# Redesigning a nanobody against histidinol-phosphatase

The target was histidinol-phosphatase from Bacilli: MGYYDQHMHTHFSPDSAESFENYLEETDGILVTTEHLDFHDAYNGGVDTVLDYAAYSEKIDTLNAVHDGRIRRGIEVGYTPESHTQIESYLEGKAFDVILLSVHQNGLYDYLQPIIDEMDPKAVMKEYFELCTEAVRQVDGANVFAHFDYGIRRLPVTADDLREFEPELKELLKEILAKEMALELNTRSMYEYKNADLYRYMIGLYLEMGGTRFSLGSDAHSIKKYRYHFNDAIALLREFGVTGLTQFKDRIAYTEPI

The starting nanobody, numbered sequentially rather than by an antibody scheme: EVQLAESGGGLVEPGGSLRLSCAASGRTISNYYMGWGRQAPGKQRELVATINVGGYSGYVDSVKGRFTISRDNAKNTVYLQMNSLKPEDTAVYYCNAKEIDDGDFLSGSWGQGTQVTVSS

Predicted structure:
């Protein structure tokens, strides 16, 4: 198969203990990791989560010498308004094959923290989708908009609830299209967090608006989730008549048939 | 459960250095996300430095360039090297251990703490 997982982590991210070597045993194909960049990371007590690019790139170069150059470089950028300049400065002069754009936090809390359970779900949704739209507008050069549902993973949200926010979702998708980004199907969100029906709604809306670029990622932090439920996600895309996945090399898009 | 015992605190002059140690027992820390927090009088405990399984370390702005976290898995110990100490670094310092499960931080353990006092 020519398509590969475009969202996964190693111990170059704070929340993973997994190695490149263990992922390499799972596939002879292209391997990309998308390590965290989250300034003032609320999930981690406000500690900066900054990928050590020099160490990351050196590890990849070493492994590529004996793995036929099949390892690619990626990063998952967590946006907050306060960190925009730091994000730009970090990315300048660094080579990546793929850049994911995420919203993980609002500057006070991460959307996966238990305090979210004490908040009004509709207020959280409104804030989160507004931040997502801001992120896409403000951050240049990102390739993939990751897990559109991250900020609602803890919430009891249905597709009907998303429909109430369709104007906000259309504004987000309009910006994604304008930046020529891919929309991620995140299999952790879809099948571990049980949000596949939300993705069904979002896929339909995206296609209706003329969207064509889809990325597939597991959000794996260990080999246990490598390509997690990929067959189910591909089957869902095929229900909509989607015939390819968008993948990236040197930040240039290409399509792999599914 | 992992049990954590801090040591190495004391009284030091501004500009001085201290090295804190956190000895873990009950579990090996090789698969744990480790950190140091501190609690100044009348304030909430705050994380200041973290280090993951692979040696990835993170710091808050107030200690960057002055503090270095490290781990020695063979000794089941984590260290905090504190240089260029300031009066505002005065606090009880606590070691923290969190288990990681596929990208989730599980409930962690804190040690009993060691006092660091920076004054002339």
């Amino acid at each position: 198969m020519g398509y590969y997982d475009q969202h996964m982590h190693t111990h170059f991210s704070p929340d993973s203990a997994e190695s490149f070597e263990n992922y390499l045993e799972e596939t002879d194909g292209i391997l990309v990791t998308t390590e965290h960049l989250d300034f003032h990371d609320a999930y981690n007590g406000g500690v900066d989560t900054v990928l050590d690019y020099a160490a990351y790139s050196e590890k990849i170069d070493t492994l590529n010498a004996v793995h036929d150059g099949r390892i690619r470089r990626g990063i998952e950028v967590g946006y907050t308004p306060e960190s925009h300049t730091q994000i730009e400065s970090y990315l300048e002069g660094k080579a990546f094959d793929v850049i994911l754009l995420s919203v993980h936090q609002n500057g006070l809390y991460d959307y996966l923290q238990p305090i979210i359970d004490e908040m009004d779900p509709k207020a959280v949704m409104k804030e989160y989708f507004e931040l997502c739209t801001e992120a896409v507008r403000q951050v240049d050069g990102a390739n993939v908009f990751a897990h559109f549902d991250y900020g609602i993973r803890r919430l009891p949200v249905t597709a009907d609830d998303l429909r109430e926010f369709e104007p906000e979702l259309k504004e987000l998708l309009k910006e994604i299209l304008a930046k020529e980004m891919a929309l991620e199907l995140n299999t952790r969100s879809m099948y571990e967090y049980k949000n596949a029906d939300l993705y069904r709604y979002m896929i339909g809306l995206y296609l209706e608006m003329g969207g064509t670029r889809f990325s597939l990622g597991s959000d794996a932090h260990s080999i246990k989730k490598y390509r997690y439920h990929f067959n189910d996600a591909i089957a869902l895309l095929r229900e909509f008549g989607v015939t390819g996945l968008t993948q990236f090399k040197d930040r240039i898009a290409y399509t792999e048939p599914i | 459960e992992v049990q954590l015992a801090e040591s190495g605190g004391g009284l030091v002059e501004p500009g001085g250095s201290l090295r804190l140690s956190c000895a873990a027992s009950g579990r090996t820390i090789s698969n744990y996300y480790m950190g140091w927090g501190r609690q100044a009088p009348g304030k909430q405990r705050e994380l200041v430095a973290t280090i993951n399984v692979g040696g990835y370390s993170g710091y808050v702005d107030s200690v960057k360039g002055r503090f270095t976290i490290s781990r020695d898995n063979a000794k089941n110990t984590v260290y905090l090297q504190m240089n260029s100490l300031k009066p505002e670094d005065t606090a009880v310092y606590y070691c923290n251990a969190k288990e990681i499960d596929d990208g989730d931080f599980l409930s962690g353990s804190w040690g009993q703490g060691t006092q660091v006092t920076v004054s002339s």

All structures and binding outcomes here were predicted by a model, and none was measured in an experiment.

1. The first variant, D102G in the binder's CDR3, made the modelled interaction much weaker. Asp102 had formed salt bridges with the target's Arg188 and Lys225 and hydrogen bonds with His221 and Ser222, whereas glycine only grazed His221. The binder's Asp104 picked up a salt bridge to Arg188, but that apparently could not replace a carboxylate seated among positive charges and hydrogen bond donors. The starting design remained the running best.

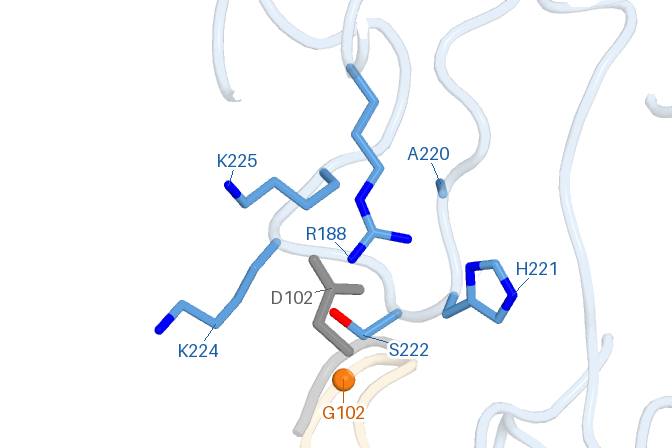
D102G near the target's Arg188, His221, Ser222 and Lys225, with the old side chain in gray, the new one in orange and target residues in blue. In every panel, a dashed line is a polar contact in that particular model; the text counts only contacts that most of the models share.

2. Together, N52T and V53A in CDR2 were predicted to be advantageous. Threonine gave up the hydrogen bonds from Asn52 to the target backbone at His11 and Ser13 but still rested on Pro14, and alanine kept valine's contact with the target's Ala17. Meanwhile, the binder's Gly54 gained a backbone hydrogen bond with His11, and its Ile100 reached the target's Ser16. The more compact side chains may have let the loops settle closer, though neither replacement was tested alone. Both entered the running best.

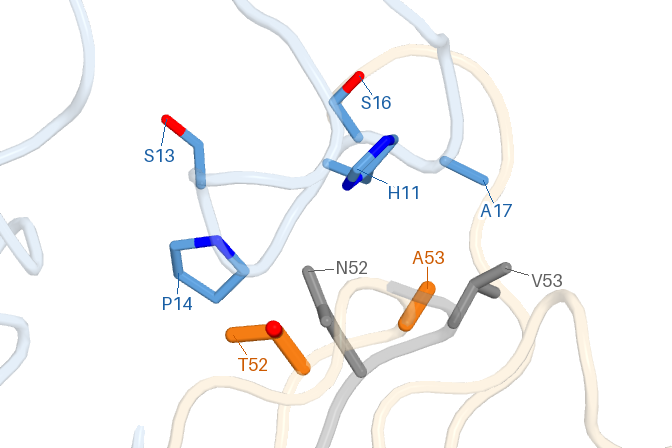
N52T and V53A beside the target's His11, Ser13, Pro14 and Ala17.

3. Combining Y33W in CDR1 with G103L in CDR3 left the binder far less likely to bind, by the model. Tryptophan kept tyrosine's contacts with the target's Pro14 and Asn44 and added Tyr43. Leucine reached the target's Leu112, but the backbone hydrogen bond from Gly103 to Asp15 disappeared, as did the binder's Gly54 bond to His11 and Asp102 salt bridge to Arg188. Extra bulk at either position could have unseated the loops. The pair was dropped.

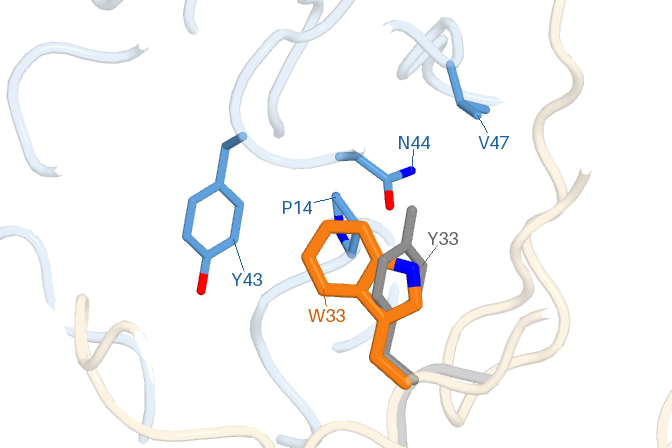
Y33W with the target's Pro14, Tyr43, Asn44 and Val47.

4. The modelled interaction weakened with G54A and Y56L, both in CDR2. Alanine touched the target's His11 but lacked glycine's backbone hydrogen bond to it. Leucine retained tyrosine's contacts with the target's Phe12 and Asp52 while losing Ala55, and the binder's Ala53 came away from Ala17. Either the missing bond or the loss of a broad aromatic face could account for the result, and neither replacement was kept.

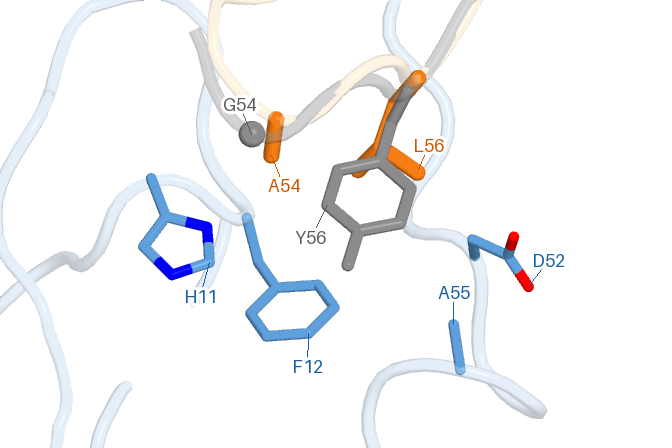
G54A and Y56L next to the target's His11, Phe12, Asp52 and Ala55.

5. With Y33L in CDR1 and L106V in CDR3, the modelled interaction grew stronger. Leucine 33 stayed on the target's Pro14 and exchanged Asn44 for Tyr43, a reasonable setting for a nonpolar side chain. Binder position 106 had no lasting target contact before or after, and Tyr56 lost its contacts with the target's Asp52 and Ala55. The contacts offer no clear reason for the gain, and an indirect effect of Val106 remains possible. Both replacements were carried forward.

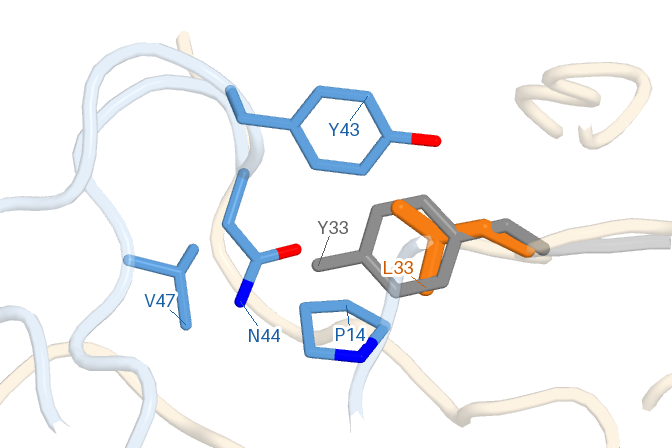
Y33L among the target's Pro14, Tyr43, Asn44 and Val47.

6. G58N in CDR2 made the design more likely to bind, by the model. Glycine had only brushed the target's Val47 and Asp48. Asparagine lay against Asp48 and hydrogen bonded to the backbone of Val50, so its amide probably helped by reaching a polar partner that glycine had left unused. This variant became the running best.

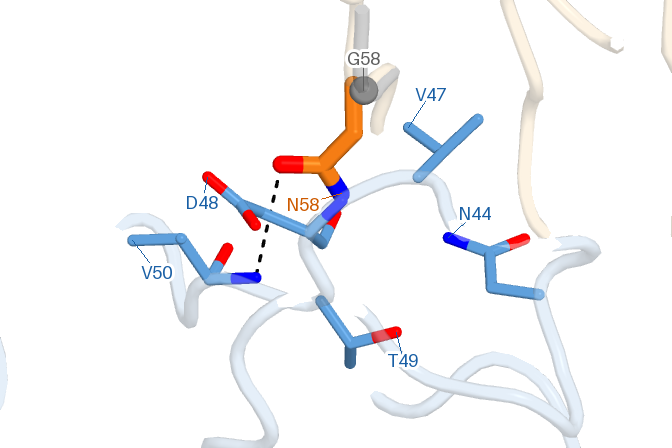
G58N along the target's Val47, Asp48, Thr49 and Val50.

7. Pairing T50H with Y56L in CDR2 was predicted to be severely damaging. Histidine touched the target's Asn44 and Val47 but lost threonine's hydrogen bond to Asn44. Leucine stayed on the target's Phe12 and traded Ala55 for Asp52. New contacts elsewhere, including a salt bridge from the binder's Lys64 to Asp48, did not compensate. The histidine ring may have been too bulky, but its effect could not be separated from leucine's. Both were discarded.

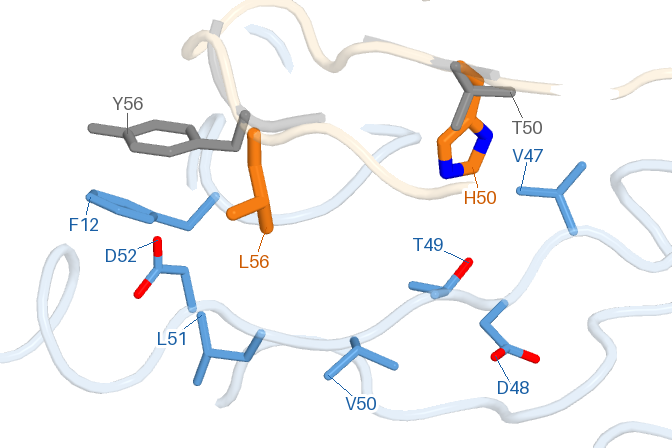
T50H and Y56L with the target's Phe12, Val47, Asp48 and Asp52.

8. Y56L with Y59E, also in CDR2, gave a weaker modelled interaction. Leucine again held the target's Phe12 without reaching Ala55, while binder position 59 remained at the fringe of Val47. The binder's Asn58 also lost its hydrogen bond to Val50. Every variant containing Leu56 had now fared worse, which suggests a preference for tyrosine, although each carried another replacement. The running best was unchanged.

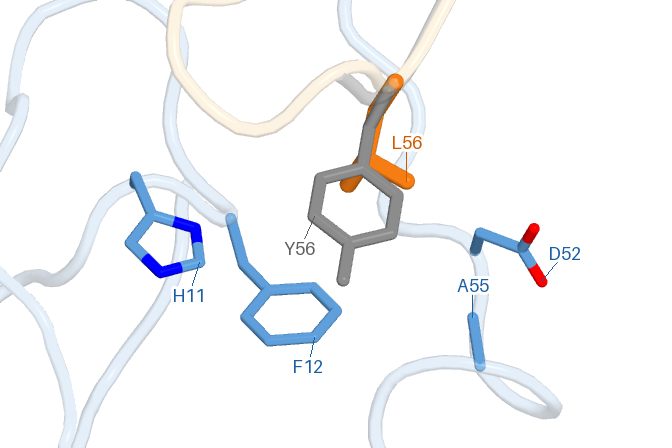
Y56L near the target's His11, Phe12, Asp52 and Ala55.

9. On its own, G54N in CDR2 sharply weakened the modelled interaction. Like alanine earlier, asparagine leaned on the target's His11 without making glycine's backbone hydrogen bond. Glycine allows close approaches and backbone angles that other residues find difficult, and this loop appeared to depend on that freedom. Gly54 stayed.

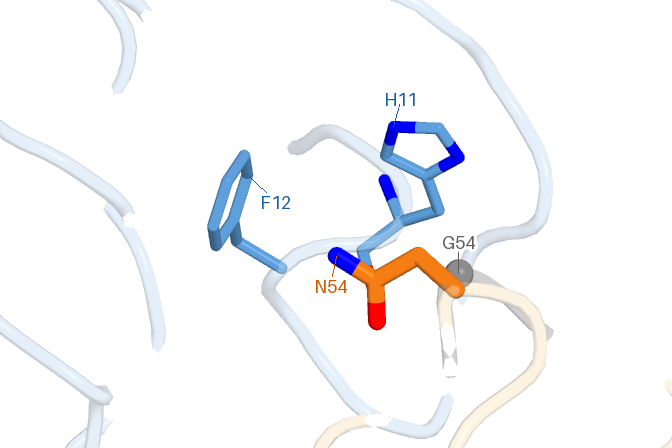
G54N beside the target's His11 and Phe12.

10. The CDR3 replacements G103N and F105L made binding far less likely, by the model. Asparagine lost glycine's backbone hydrogen bond to the target's Asp15 and only skimmed Arg188 and Glu192. Phe105 had spread across the target's Ala42, Tyr43, Asp110, Leu112 and Gln113, of which leucine kept just Tyr43. Both losses looked costly, though their shares were unknown, and the variant was set aside.

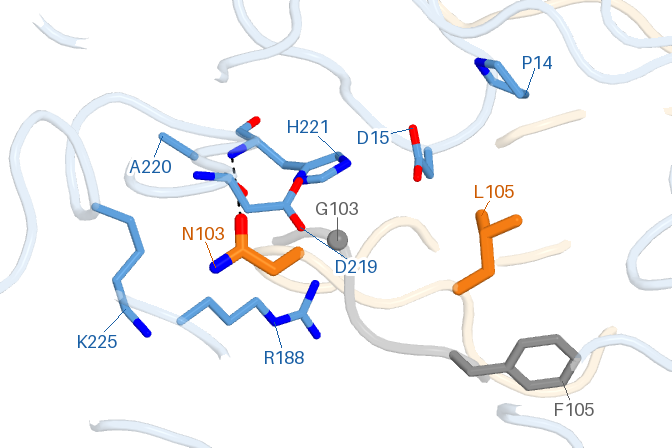
G103N and F105L, with the old binder laid onto the new pose, shown with the target's Pro14, Asp15, Arg188, His221 and Lys225.

11. L33F in CDR1 was predicted to be tolerated, with little change either way. Phenylalanine kept the contact with the target's Pro14 and touched Asn44 in place of Tyr43. The binder's Thr50 lost its hydrogen bond to Asn44, while its Lys98 gained one. Either hydrophobic side chain seemed able to cover the proline, and the running best retained leucine.

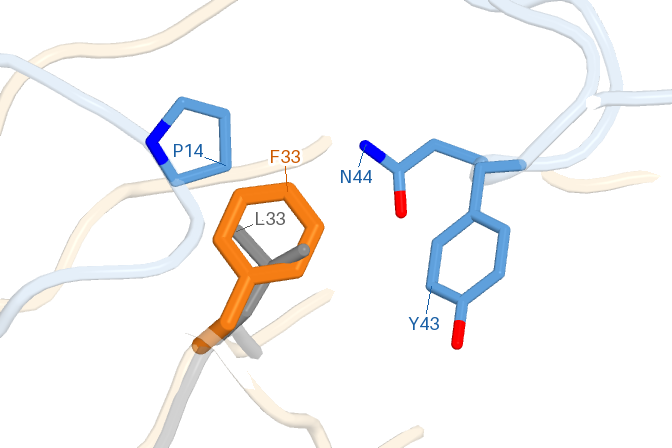
L33F against the target's Pro14, Tyr43 and Asn44.

12. The modelled interaction was about the same after N31G in CDR1. Asparagine and glycine both made only glancing contact with the target's Ala17, so this side chain probably contributed little. The replacement was not adopted.

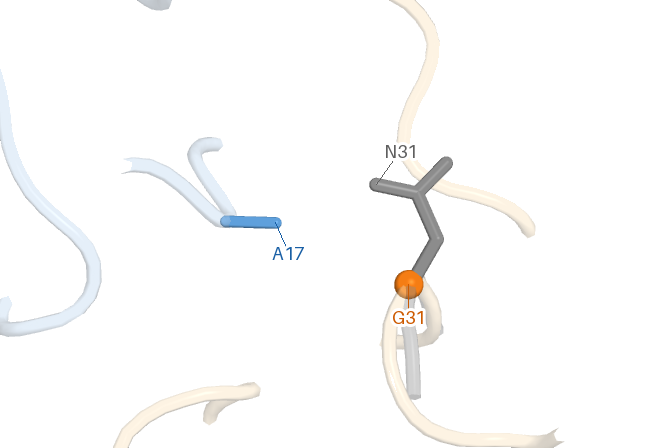
N31G near the target's Ala17.

13. The model predicted heavy damage from T52R in CDR2. Threonine in the running best hydrogen bonded to the target backbone at His11 and sat against Ser13 and Pro14. Arginine kept that packing but bonded to the backbone of Phe12 and Val50 instead. A long, charged side chain may fit poorly where the loops meet so closely, even when it finds hydrogen bonds. Thr52 was retained.

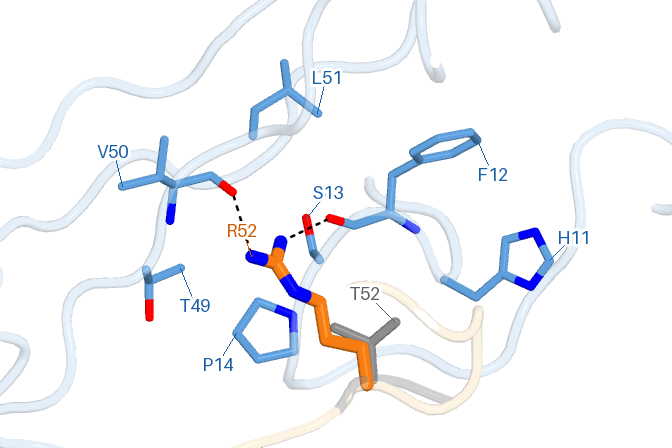
T52R with the target's His11, Phe12, Ser13, Pro14 and Val50.

14. G54Q in CDR2 left the design much less likely to bind, by the model. Glutamine rested on the target's His11, and the backbone hydrogen bond vanished once more. Alanine, asparagine and glutamine had all removed that bond, reinforcing the inference that this position has little room for a side chain. Glycine remained in the running best.

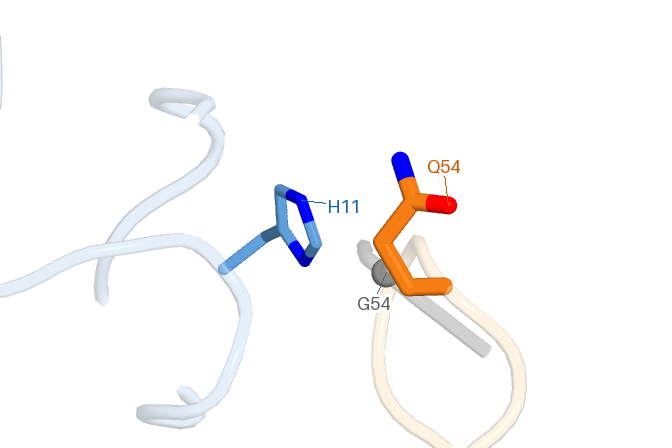
G54Q next to the target's His11.

15. L33Y in CDR1 together with I100A in CDR3 produced a far weaker modelled interaction. Tyrosine kept the target's Pro14, left Tyr43 and hydrogen bonded to Asn44. Ile100 had lain along the target's Asp15, Ser16 and Ala17, whereas alanine reached only Asp15. That lost packing was a plausible cause, but the return to tyrosine also undid part of an earlier favorable pair. Neither was carried forward.

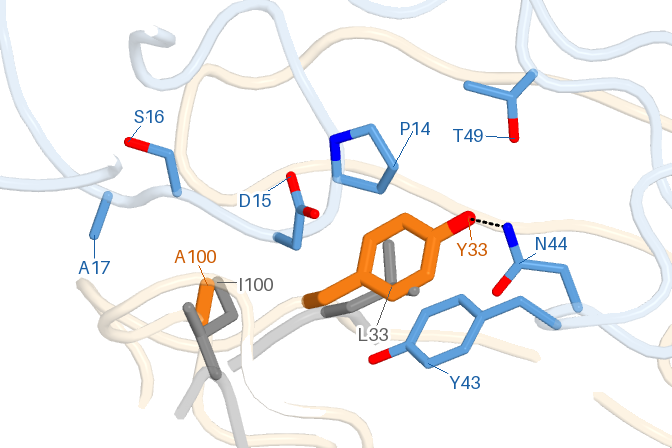
L33Y and I100A with the target's Pro14, Asp15, Ser16, Ala17, Tyr43 and Asn44.

The best design overall was variant 6, carrying Y33L, N52T, V53A, G58N and L106V. It had a confidently modelled interface and was predicted to be far more likely to bind than the starting nanobody.

Its sequence: EVQLAESGGGLVEPGGSLRLSCAASGRTISNYLMGWGRQAPGKQRELVATITAGGYSNYVDSVKGRFTISRDNAKNTVYLQMNSLKPEDTAVYYCNAKEIDDGDFVSGSWGQGTQVTVSS

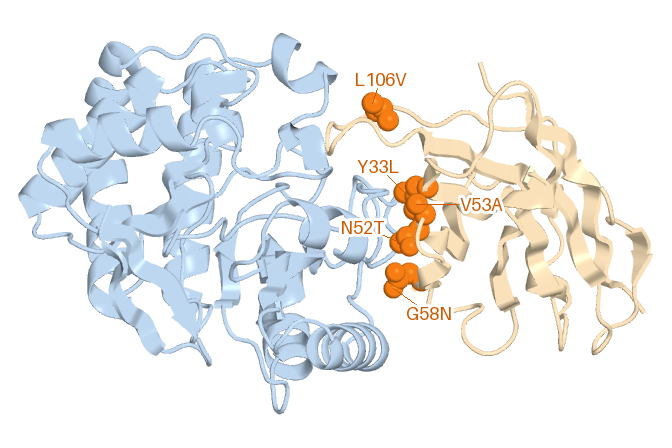
The final complex, with the target in pale blue, the binder in pale orange and the side chains that differ from the start as orange spheres.

For this target, the predictions favor a binder that fits closely along the loop from His11 to Ala17 and anchors on either side of it. Single replacements gave the clearest guidance on the binder's positions: aspartate at 102 facing the target's Arg188, Ser222 and Lys225, glycine at 54 for the backbone bond to His11, and asparagine at 58 to reach the backbone of Val50. Position 52 favored compact threonine over arginine, and position 33 accepted leucine or phenylalanine against Pro14.

Paired replacements suggested, less firmly, keeping the binder's Thr50 by the target's Asn44, Ala53 by Ala17, Tyr56 on Phe12, Ile100 along Asp15 to Ala17, Gly103 against Asp15, and Phe105 across the patch around Tyr43 and Leu112. The predictions argue against removing the Asp102 carboxylate, adding side chains at 54 or 103, crowding 50 or 52, and trimming the large side chains at 56, 100 and 105.